# Side-chain changes in a minibinder against L-rhamnose mutarotase

A tryptophan in a loop marks the site examined here on L-rhamnose mutarotase from Bacteroidota. The site also takes in hydrophobic strand residues and helices bearing lysine and arginine.

Target sequence: MKRILQFTIICLTAVISNACQRETVQFDEYVFAIQLVNDPIKIQEYIAHHKTVWPEVEAGFRKAGYTSIRLYRFENYVTMVIKVPRGTDIRKIATNEALNTEKIKAWNKLMATYQQGLPGAGTWVAMDKLYEFQNPK

Starting binder, 77 residues: QKTKEEQEEDNEILDKMIDMLEDILEDLKKDMGPGASKEALEQIVSKHALYAIPVLMNGGRGSTLAELKAARAARQQ

In silico complex, binder last:
Amino acid sequence: MKRILQFTIICLTAVISNACQRETVQFDEYVFAIQLVNDPIKIQEYIAHHKTVWPEVEAGFRKAGYTSIRLYRFENYVTMVIKVPRGTDIRKIATNEALNTEKIKAWNKLMATYQQGLPGAGTWVAMDKLYEFQNPK
Amino acid sequence: QKTKEEQEEDNEILDKMIDMLEDILEDLKKDMGPGASKEALEQIVSKHALYAIPVLMNGGRGSTLAELKAARAARQQ
């Protein structure tokens, strides 16, 4: 009787703990927008460069602590979605010395030749979260 | 309202951002030669992905190098 009751309590505690952990979001998300220079040839070159990003650039992203970086495009508009570990200051990632190598500087300089700011901004702009539906399941 | 510790961390991050952008600017001066205007160089610098992060401090818009330096100067008053 006592052993069976104690086993049941332990199992219930473990299930509750796992359920709570599975419901926790482990990332912070940031979304940015920019334009490309509106030249079809330059747009295709930009796309091609992102089919095989330089290994040194991706190594810098890993060392600096980015969880993921995604780019989406519509015509000459680009959205960048960055995920970092929950509670991480993304500014400390972006200023990490692993992103300040000669190869990464060369990559950023190359990317700058394809990019232009949105109207009224000279660079990437942060996008506000307007809405979120989150299914608790 | 930020605490004193949060303000100090923001200031350190700002200083690092300025240093990294200054390095880019000096490299561009070397590549573009003496005929490049300061305004043209700063425009090119503003397109780097690193600029996206100052946006989080300035209400959604990217900051120019000049704006970042002005913020640092105002802090030192």
């Amino acid at each position: 009787m006592k052993r069976i009751l104690q086993f049941t309590i332990i199992c219930l505690t473990a299930v509750i703990s796992n359920a709570c952990q599975r419901e926790t979001v482990q990332f912070d998300e940031y979304v940015f927008a920019i334009q490309l220079v509106n030249d079809p040839i330059k747009i295709q070159e930009y796309i091609a460069h992102h089919k095989t990003v330089w290994p040194e650039v991706e190594a810098g992203f890993r060392k600096a602590g980015y969880t993921s970086i995604r780019l989406y495009r519509f015509e000459n508009y680009v959205t960048m979605v960055i995920k970092v570990p929950r509670g991480t200051d993304i500014r400390k990632i972006a200023t990490n010395e692993a992103l300040n190598t000669e190869k990464i500087k060369a990559w950023n300089k190359l990317m700058a030749t394809y990019q232009q700011g949105l109207p009224g901004a000279g660079t990437w702009v942060a996008m506000d979260k307007l809405y979120e539906f989150q299914n608790p399941k | 309202q930020k605490t004193k510790e949060e303000q100090e961390e923001d200031n350190e991050i700002l200083d690092k951002m300025i240093d990294m952008l200054e390095d880019i600017l000096e490299d561009l001066k070397k590549d573009m030669g003496p005929g490049a205007s300061k305004e043209a160089l700063e425009q090119i610098v503003s397109k780097h992905a690193l600029y996206a992060i100052p946006v989080l401090m300035n209400g959604g818009r990217g900051s120019t190098l000049a704006e970042l330096k002005a913020a640092r100067a105002a802090r030192q008053q």

The binder's first helix lay against target Arg91, Thr95 and Lys109, while its second helix and the following loop met the region around target Trp124. A script made each change to the binder, working from the best design so far, called the parent. All structures and outcomes were predicted by modelling, and none was checked by experiment.

## p.Ala49Pro

Ala49, in the binder's loop, only grazed target Trp124. The predicted effect of proline was positive, and this design became the parent. Pro49 rested against target Asn108, and the first helix gained contacts with target Asn100 and Lys105. Proline's restricted backbone may have steadied the loop.

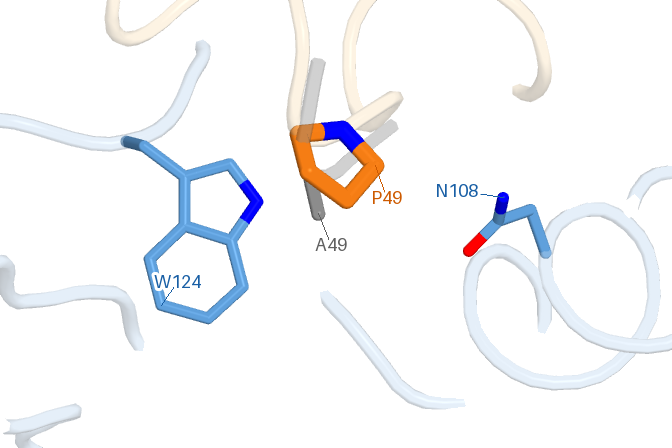
Binder p.Ala49Pro beside target Asn108 and Trp124, with the old side chain gray, the new one orange and target residues blue. Only one of the repeated predictions is pictured each time, with dashes for its possible hydrogen bonds; the text follows the consensus of the predictions, so the two can differ.

## p.Glu9Trp + p.Leu56Ile

Glu9 in the first helix formed a salt bridge with target Lys92 near Asp89, and loop residue Leu56 touched target Tyr30, Phe32 and Ala126. The design ranked worse. Trp9 hydrogen-bonded to Asp89 and lay against Lys92, while Ile56 lost Ala126. Either the missing charge pair or the reduced packing could have been responsible.

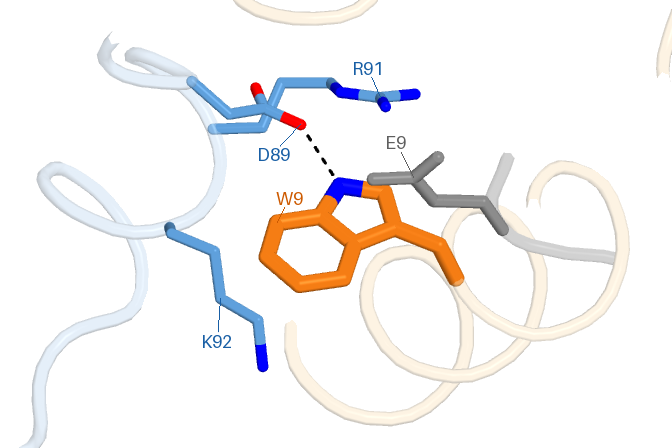
Binder p.Glu9Trp with target Asp89, Arg91 and Lys92.

## p.Ile53Trp

In the loop, Ile53 lay against target Arg91 and Ala94. Tryptophan here scored below the parent. Its ring reached target Phe32 and Ile90 but left Arg91, so added hydrophobic contact was apparently not enough.

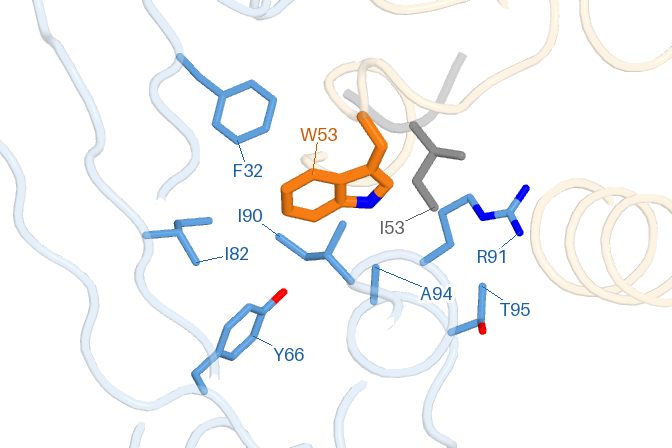
Binder p.Ile53Trp among target Phe32, Ile90, Arg91 and Ala94.

## p.Pro49Arg + p.Tyr51Phe

Loop residues Pro49 and Tyr51 touched target Asn108 and Thr123, respectively. Replacing both gave a far poorer predicted binder, which could not be placed reliably. Loss of proline's rigidity or tyrosine's hydroxyl may have contributed, as may the added charge.

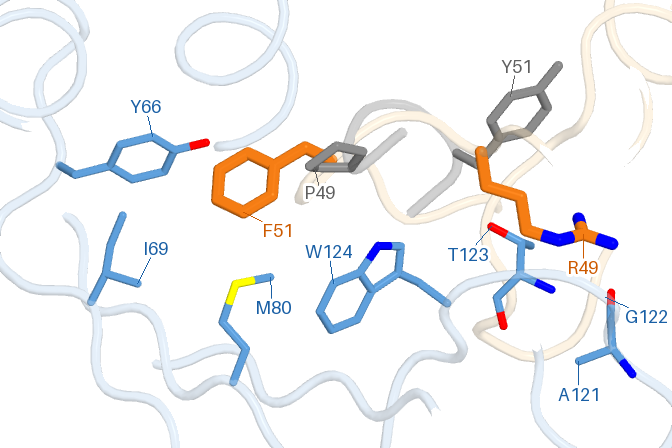
Binder p.Pro49Arg + p.Tyr51Phe, laid onto the parent's pose, near target Met80, Thr123 and Trp124.

## p.Lys47Ser + p.Pro49Ser

Lys47 in the second helix stretched along target Ala112, Gln115 and Gln116, while Pro49 met Asn108. The double serine design ranked far worse. The binder shifted, Ser49 hydrogen-bonded to target Thr123 and Trp124, and Ser47 made little contact. The new bonds probably could not replace a long side chain and a stiff loop.

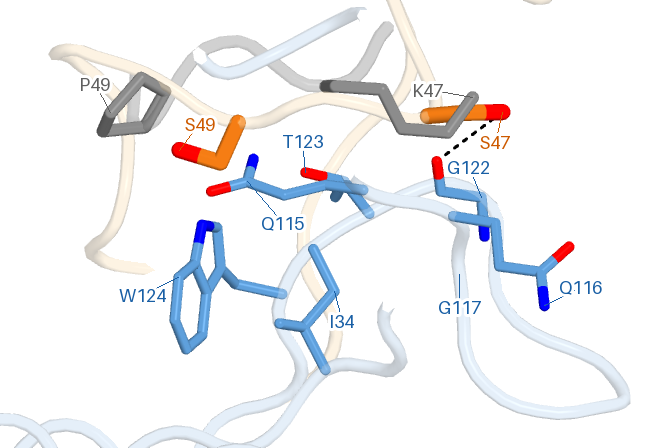
Binder p.Lys47Ser + p.Pro49Ser with target Gln115, Gln116, Thr123 and Trp124.

## p.Lys47Gln + p.Leu56Arg

Lys47, whose backbone bonded to target Trp124, was changed together with Leu56, the neighbour of target Tyr30 and Phe32. The result was inferior by the score. Gln47 kept the packing and added hydrogen bonds, whereas Arg56 merely brushed target Ala126. Lost aromatic contact is a plausible cause, although the changes were not separated.

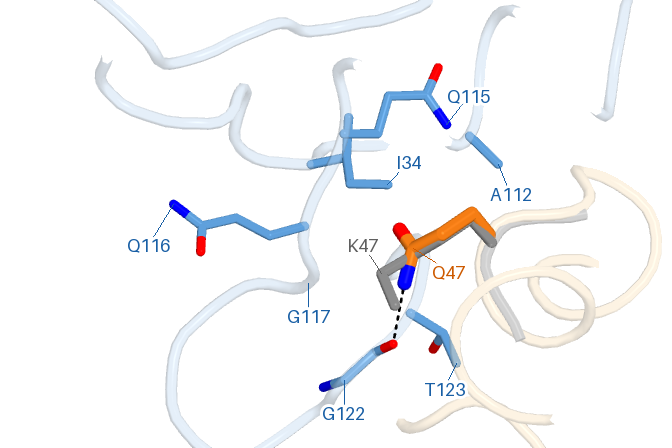
Binder p.Lys47Gln beside target Ala112, Gln115, Gln116 and Gly122.

## p.Ile24Phe + p.Ile53Trp

Ile24 in the first helix touched target Lys105, and Ile53 touched Arg91 and Ala94. This design scored above the parent and replaced it. Phe24 spanned target Lys105, Asn108 and Lys109, while Trp53 met target Phe32, Ile82, Ile90 and Ala94. Because Trp53 alone had been unfavorable in the same parent, the gain pointed to Phe24, whose flat ring probably suited the hydrocarbon stems of the lysines.

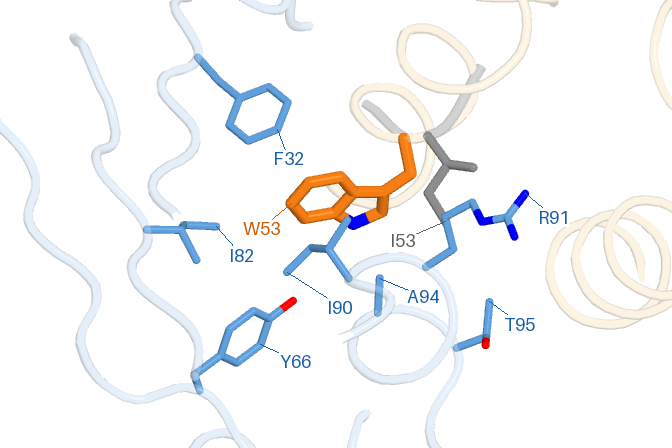
Binder p.Ile53Trp among target Phe32, Ile82, Ile90 and Ala94.

## p.Ile13Asp + p.Leu56Trp

Ile13 in the first helix leaned on target Arg91 and Lys92, and Leu56 on target Tyr30. The predicted effect was negative. Asp13 paired with Lys92 but left Arg91 and sat near target Asp89, while Trp56 added Ala126 as binder Val55 lost it. Charge repulsion or loop crowding may have outweighed the salt bridge.

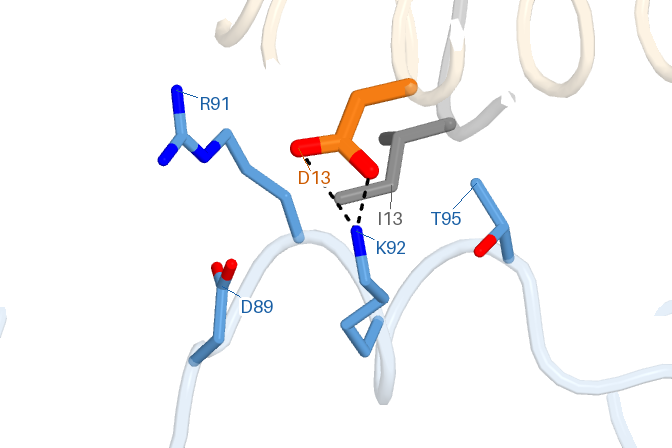
Binder p.Ile13Asp near target Asp89, Arg91 and Lys92.

## p.Phe24Leu + p.Ala52Ile

Phe24 covered target Lys105, Asn108 and Lys109, and loop residue Ala52 nestled against target Phe32 and Trp124. The design scored far below the parent. Leu24 held no lasting contact, and Ile52 lost Trp124. Leucine may have lacked the reach, and branched isoleucine may have fitted poorly in alanine's place.

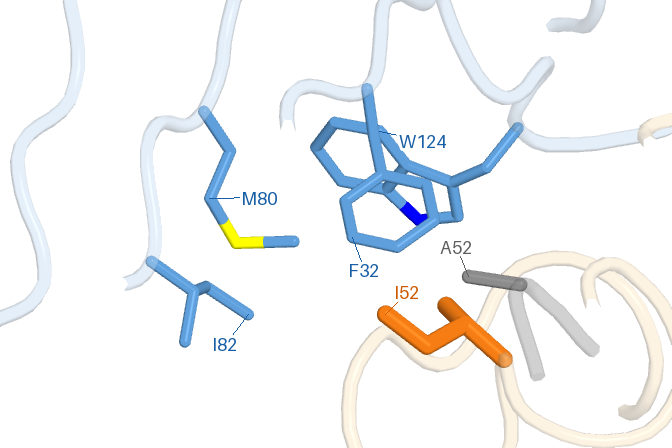
Binder p.Ala52Ile with target Phe32, Met80, Ile82 and Trp124.

## p.Asp31Val

Asp31, late in the first helix, formed a salt bridge with target Lys109. Valine made a poorer predicted binder. It scarcely reached that lysine, and binder Asp27 switched from Lys109 to Lys105. Leaving Lys109 without these acidic partners was the likely cost.

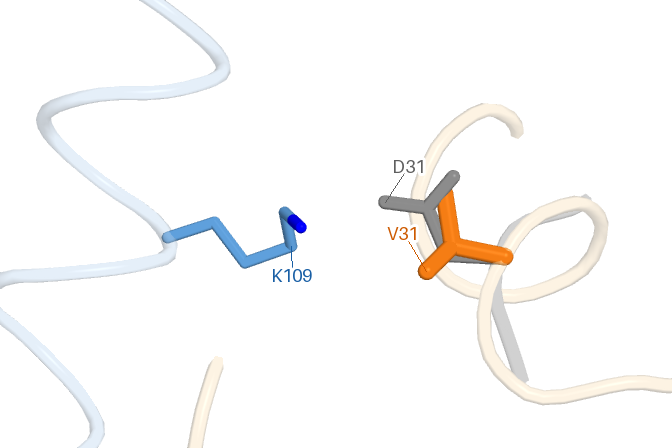
Binder p.Asp31Val beside target Lys109.

## p.His48Arg

His48, at the start of the loop, made only glancing contact with target Asn108 and Trp124. Arginine ranked far worse, and no dependable binding geometry emerged. Histidine's sparse contacts did not explain so large an effect.

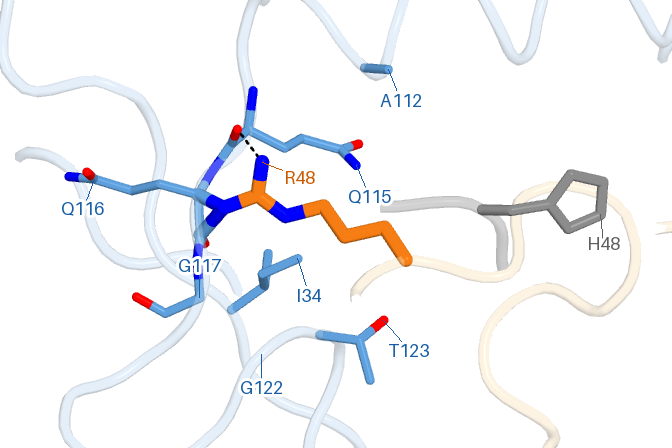
Binder p.His48Arg with target Ala112, Gln115 and Gln116.

## p.Glu9Asp + p.Leu50Gln

Glu9 both packed and paired with target Lys92, and loop residue Leu50 sat on target Ala94. The predicted effect was strongly negative. The shorter Asp9 kept the salt bridge without the packing, and Gln50 bonded to the Ala94 backbone. Lost nonpolar contact at either position may have mattered.

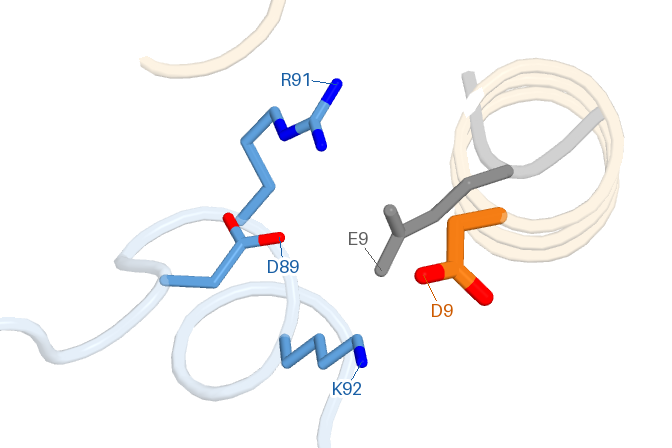
Binder p.Glu9Asp near target Asp89, Arg91 and Lys92.

## p.Pro49Phe

Pro49, still against target Asn108, was next changed alone. Phenylalanine was inferior by the score. It reached target Met80 and Ile82 instead, suggesting that proline's backbone constraint was worth more than extra hydrophobic reach.

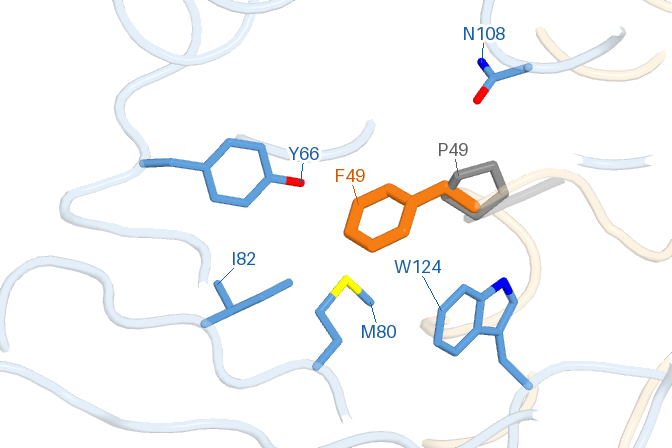
Binder p.Pro49Phe among target Met80, Ile82 and Asn108.

## p.Asp10Trp + p.Tyr51His

Asp10 in the first helix formed a salt bridge with target Arg91, and Tyr51 rested on Thr123. The pair of changes ranked worse. Both new rings packed against the same respective partners, so the lost charge pair was a likely, though not isolated, cause.

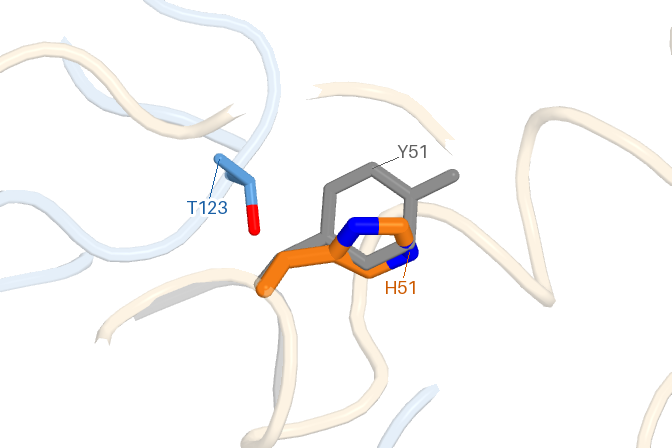
Binder p.Tyr51His beside target Thr123.

## p.Asp27Lys

Asp27 in the first helix paired with target Lys109 but lay near Glu102. Reversing its charge left the ranking essentially unchanged, and the parent was kept. Lys27 settled against target Lys105 and Ala106; new packing and relief from repulsion perhaps offset the lost salt bridge.

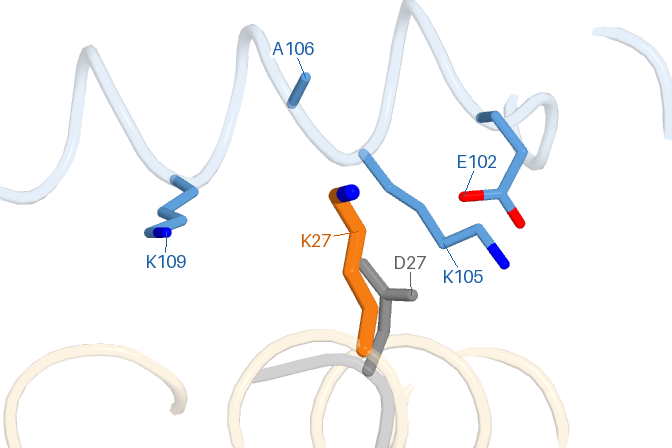
Binder p.Asp27Lys with target Glu102, Lys105, Ala106 and Lys109.

## p.Trp53Ile + p.Met57Gln

In the loop, Trp53 contacted target Phe32, Ile82, Ile90 and Ala94, and Met57 touched Arg91. The design was a better predicted binder and became the parent. Ile53 returned to Arg91, while Gln57 hydrogen-bonded to the backbone of target Trp124 and lay against Val125. This division of roles may have helped, but neither change could be credited alone.

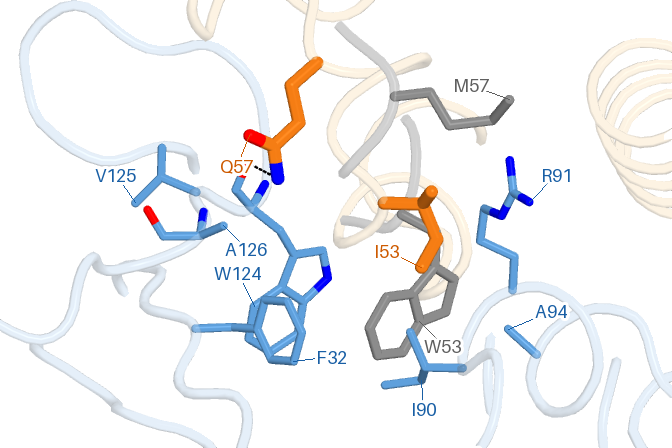
Binder p.Trp53Ile + p.Met57Gln with target Phe32, Arg91, Trp124 and Val125.

## p.Met17Phe + p.Leu50Glu

Met17 in the first helix touched target Arg91 and Thr95, and Leu50 touched Ala94. This design scored far below the parent. Its placement was too uncertain to show whether added bulk or added charge was responsible.

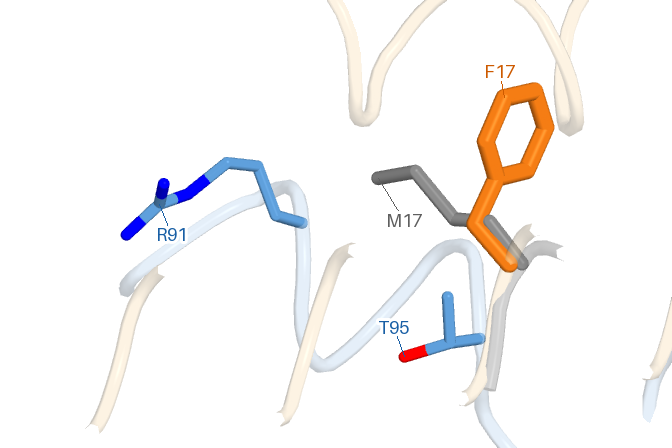
Binder p.Met17Phe near target Arg91 and Thr95.

## p.Leu50Glu

Leu50, on target Ala94, was then changed with Met17 retained. Glutamate alone ranked far worse and likewise gave no reliable complex, so it could account for the preceding result. A carboxylate was probably costly to bury at this nonpolar contact.

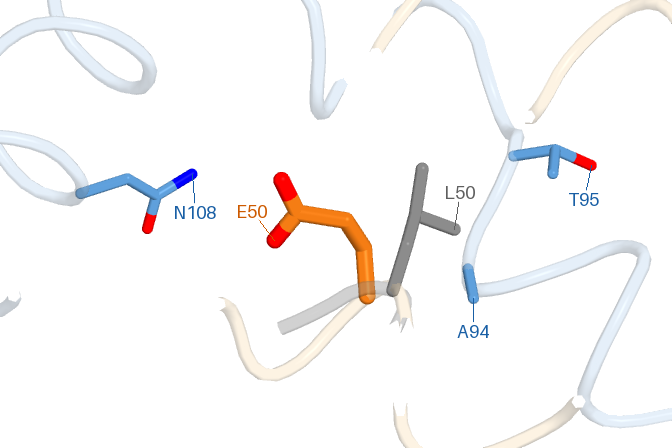
Binder p.Leu50Glu near target Ala94, Thr95 and Asn108.

## The resulting design and the target's preferences

The best design carried p.Ile24Phe + p.Ala49Pro + p.Met57Gln, with position 53 back at isoleucine. It ranked far better than the start, and its interface was predicted with confidence.

Final sequence: QKTKEEQEEDNEILDKMIDMLEDFLEDLKKDMGPGASKEALEQIVSKHPLYAIPVLQNGGRGSTLAELKAARAARQQ

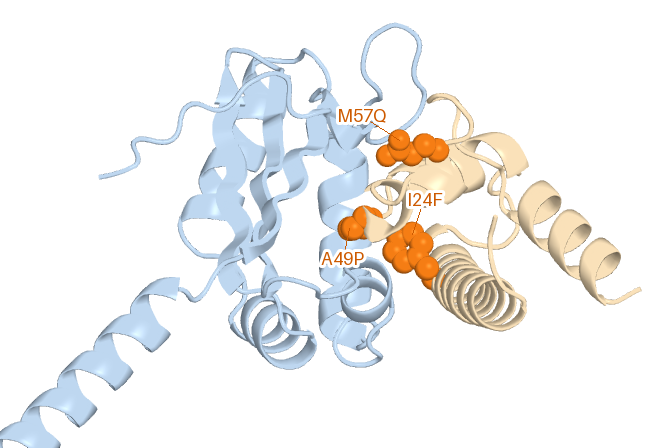
The final complex, with the target pale blue, the binder pale orange and side chains differing from the start as orange spheres.

Along the binder's first helix, the predictions favored an aromatic ring at position 24 across target Lys105, Asn108 and Lys109, and an acid at 31 facing Lys109. Combined changes also suggested keeping acids at 9 and 10 for target Lys92 and Arg91, with a hydrophobic residue at 13. Position 27 tolerated either charge.

In the second helix and loop, they favored histidine at 48, proline at 49 and nonpolar leucine at 50. Less directly, they supported a long side chain at 47, a small one at 52 against target Phe32 and Trp124, and isoleucine at 53 together with a glutamine at 57 that could bond to the Trp124 backbone. They argued against arginine at 48, polar or charged residues at 50, and large rings at 49 or 53, which reached more hydrophobic target residues yet gave poorer predicted binders when introduced alone.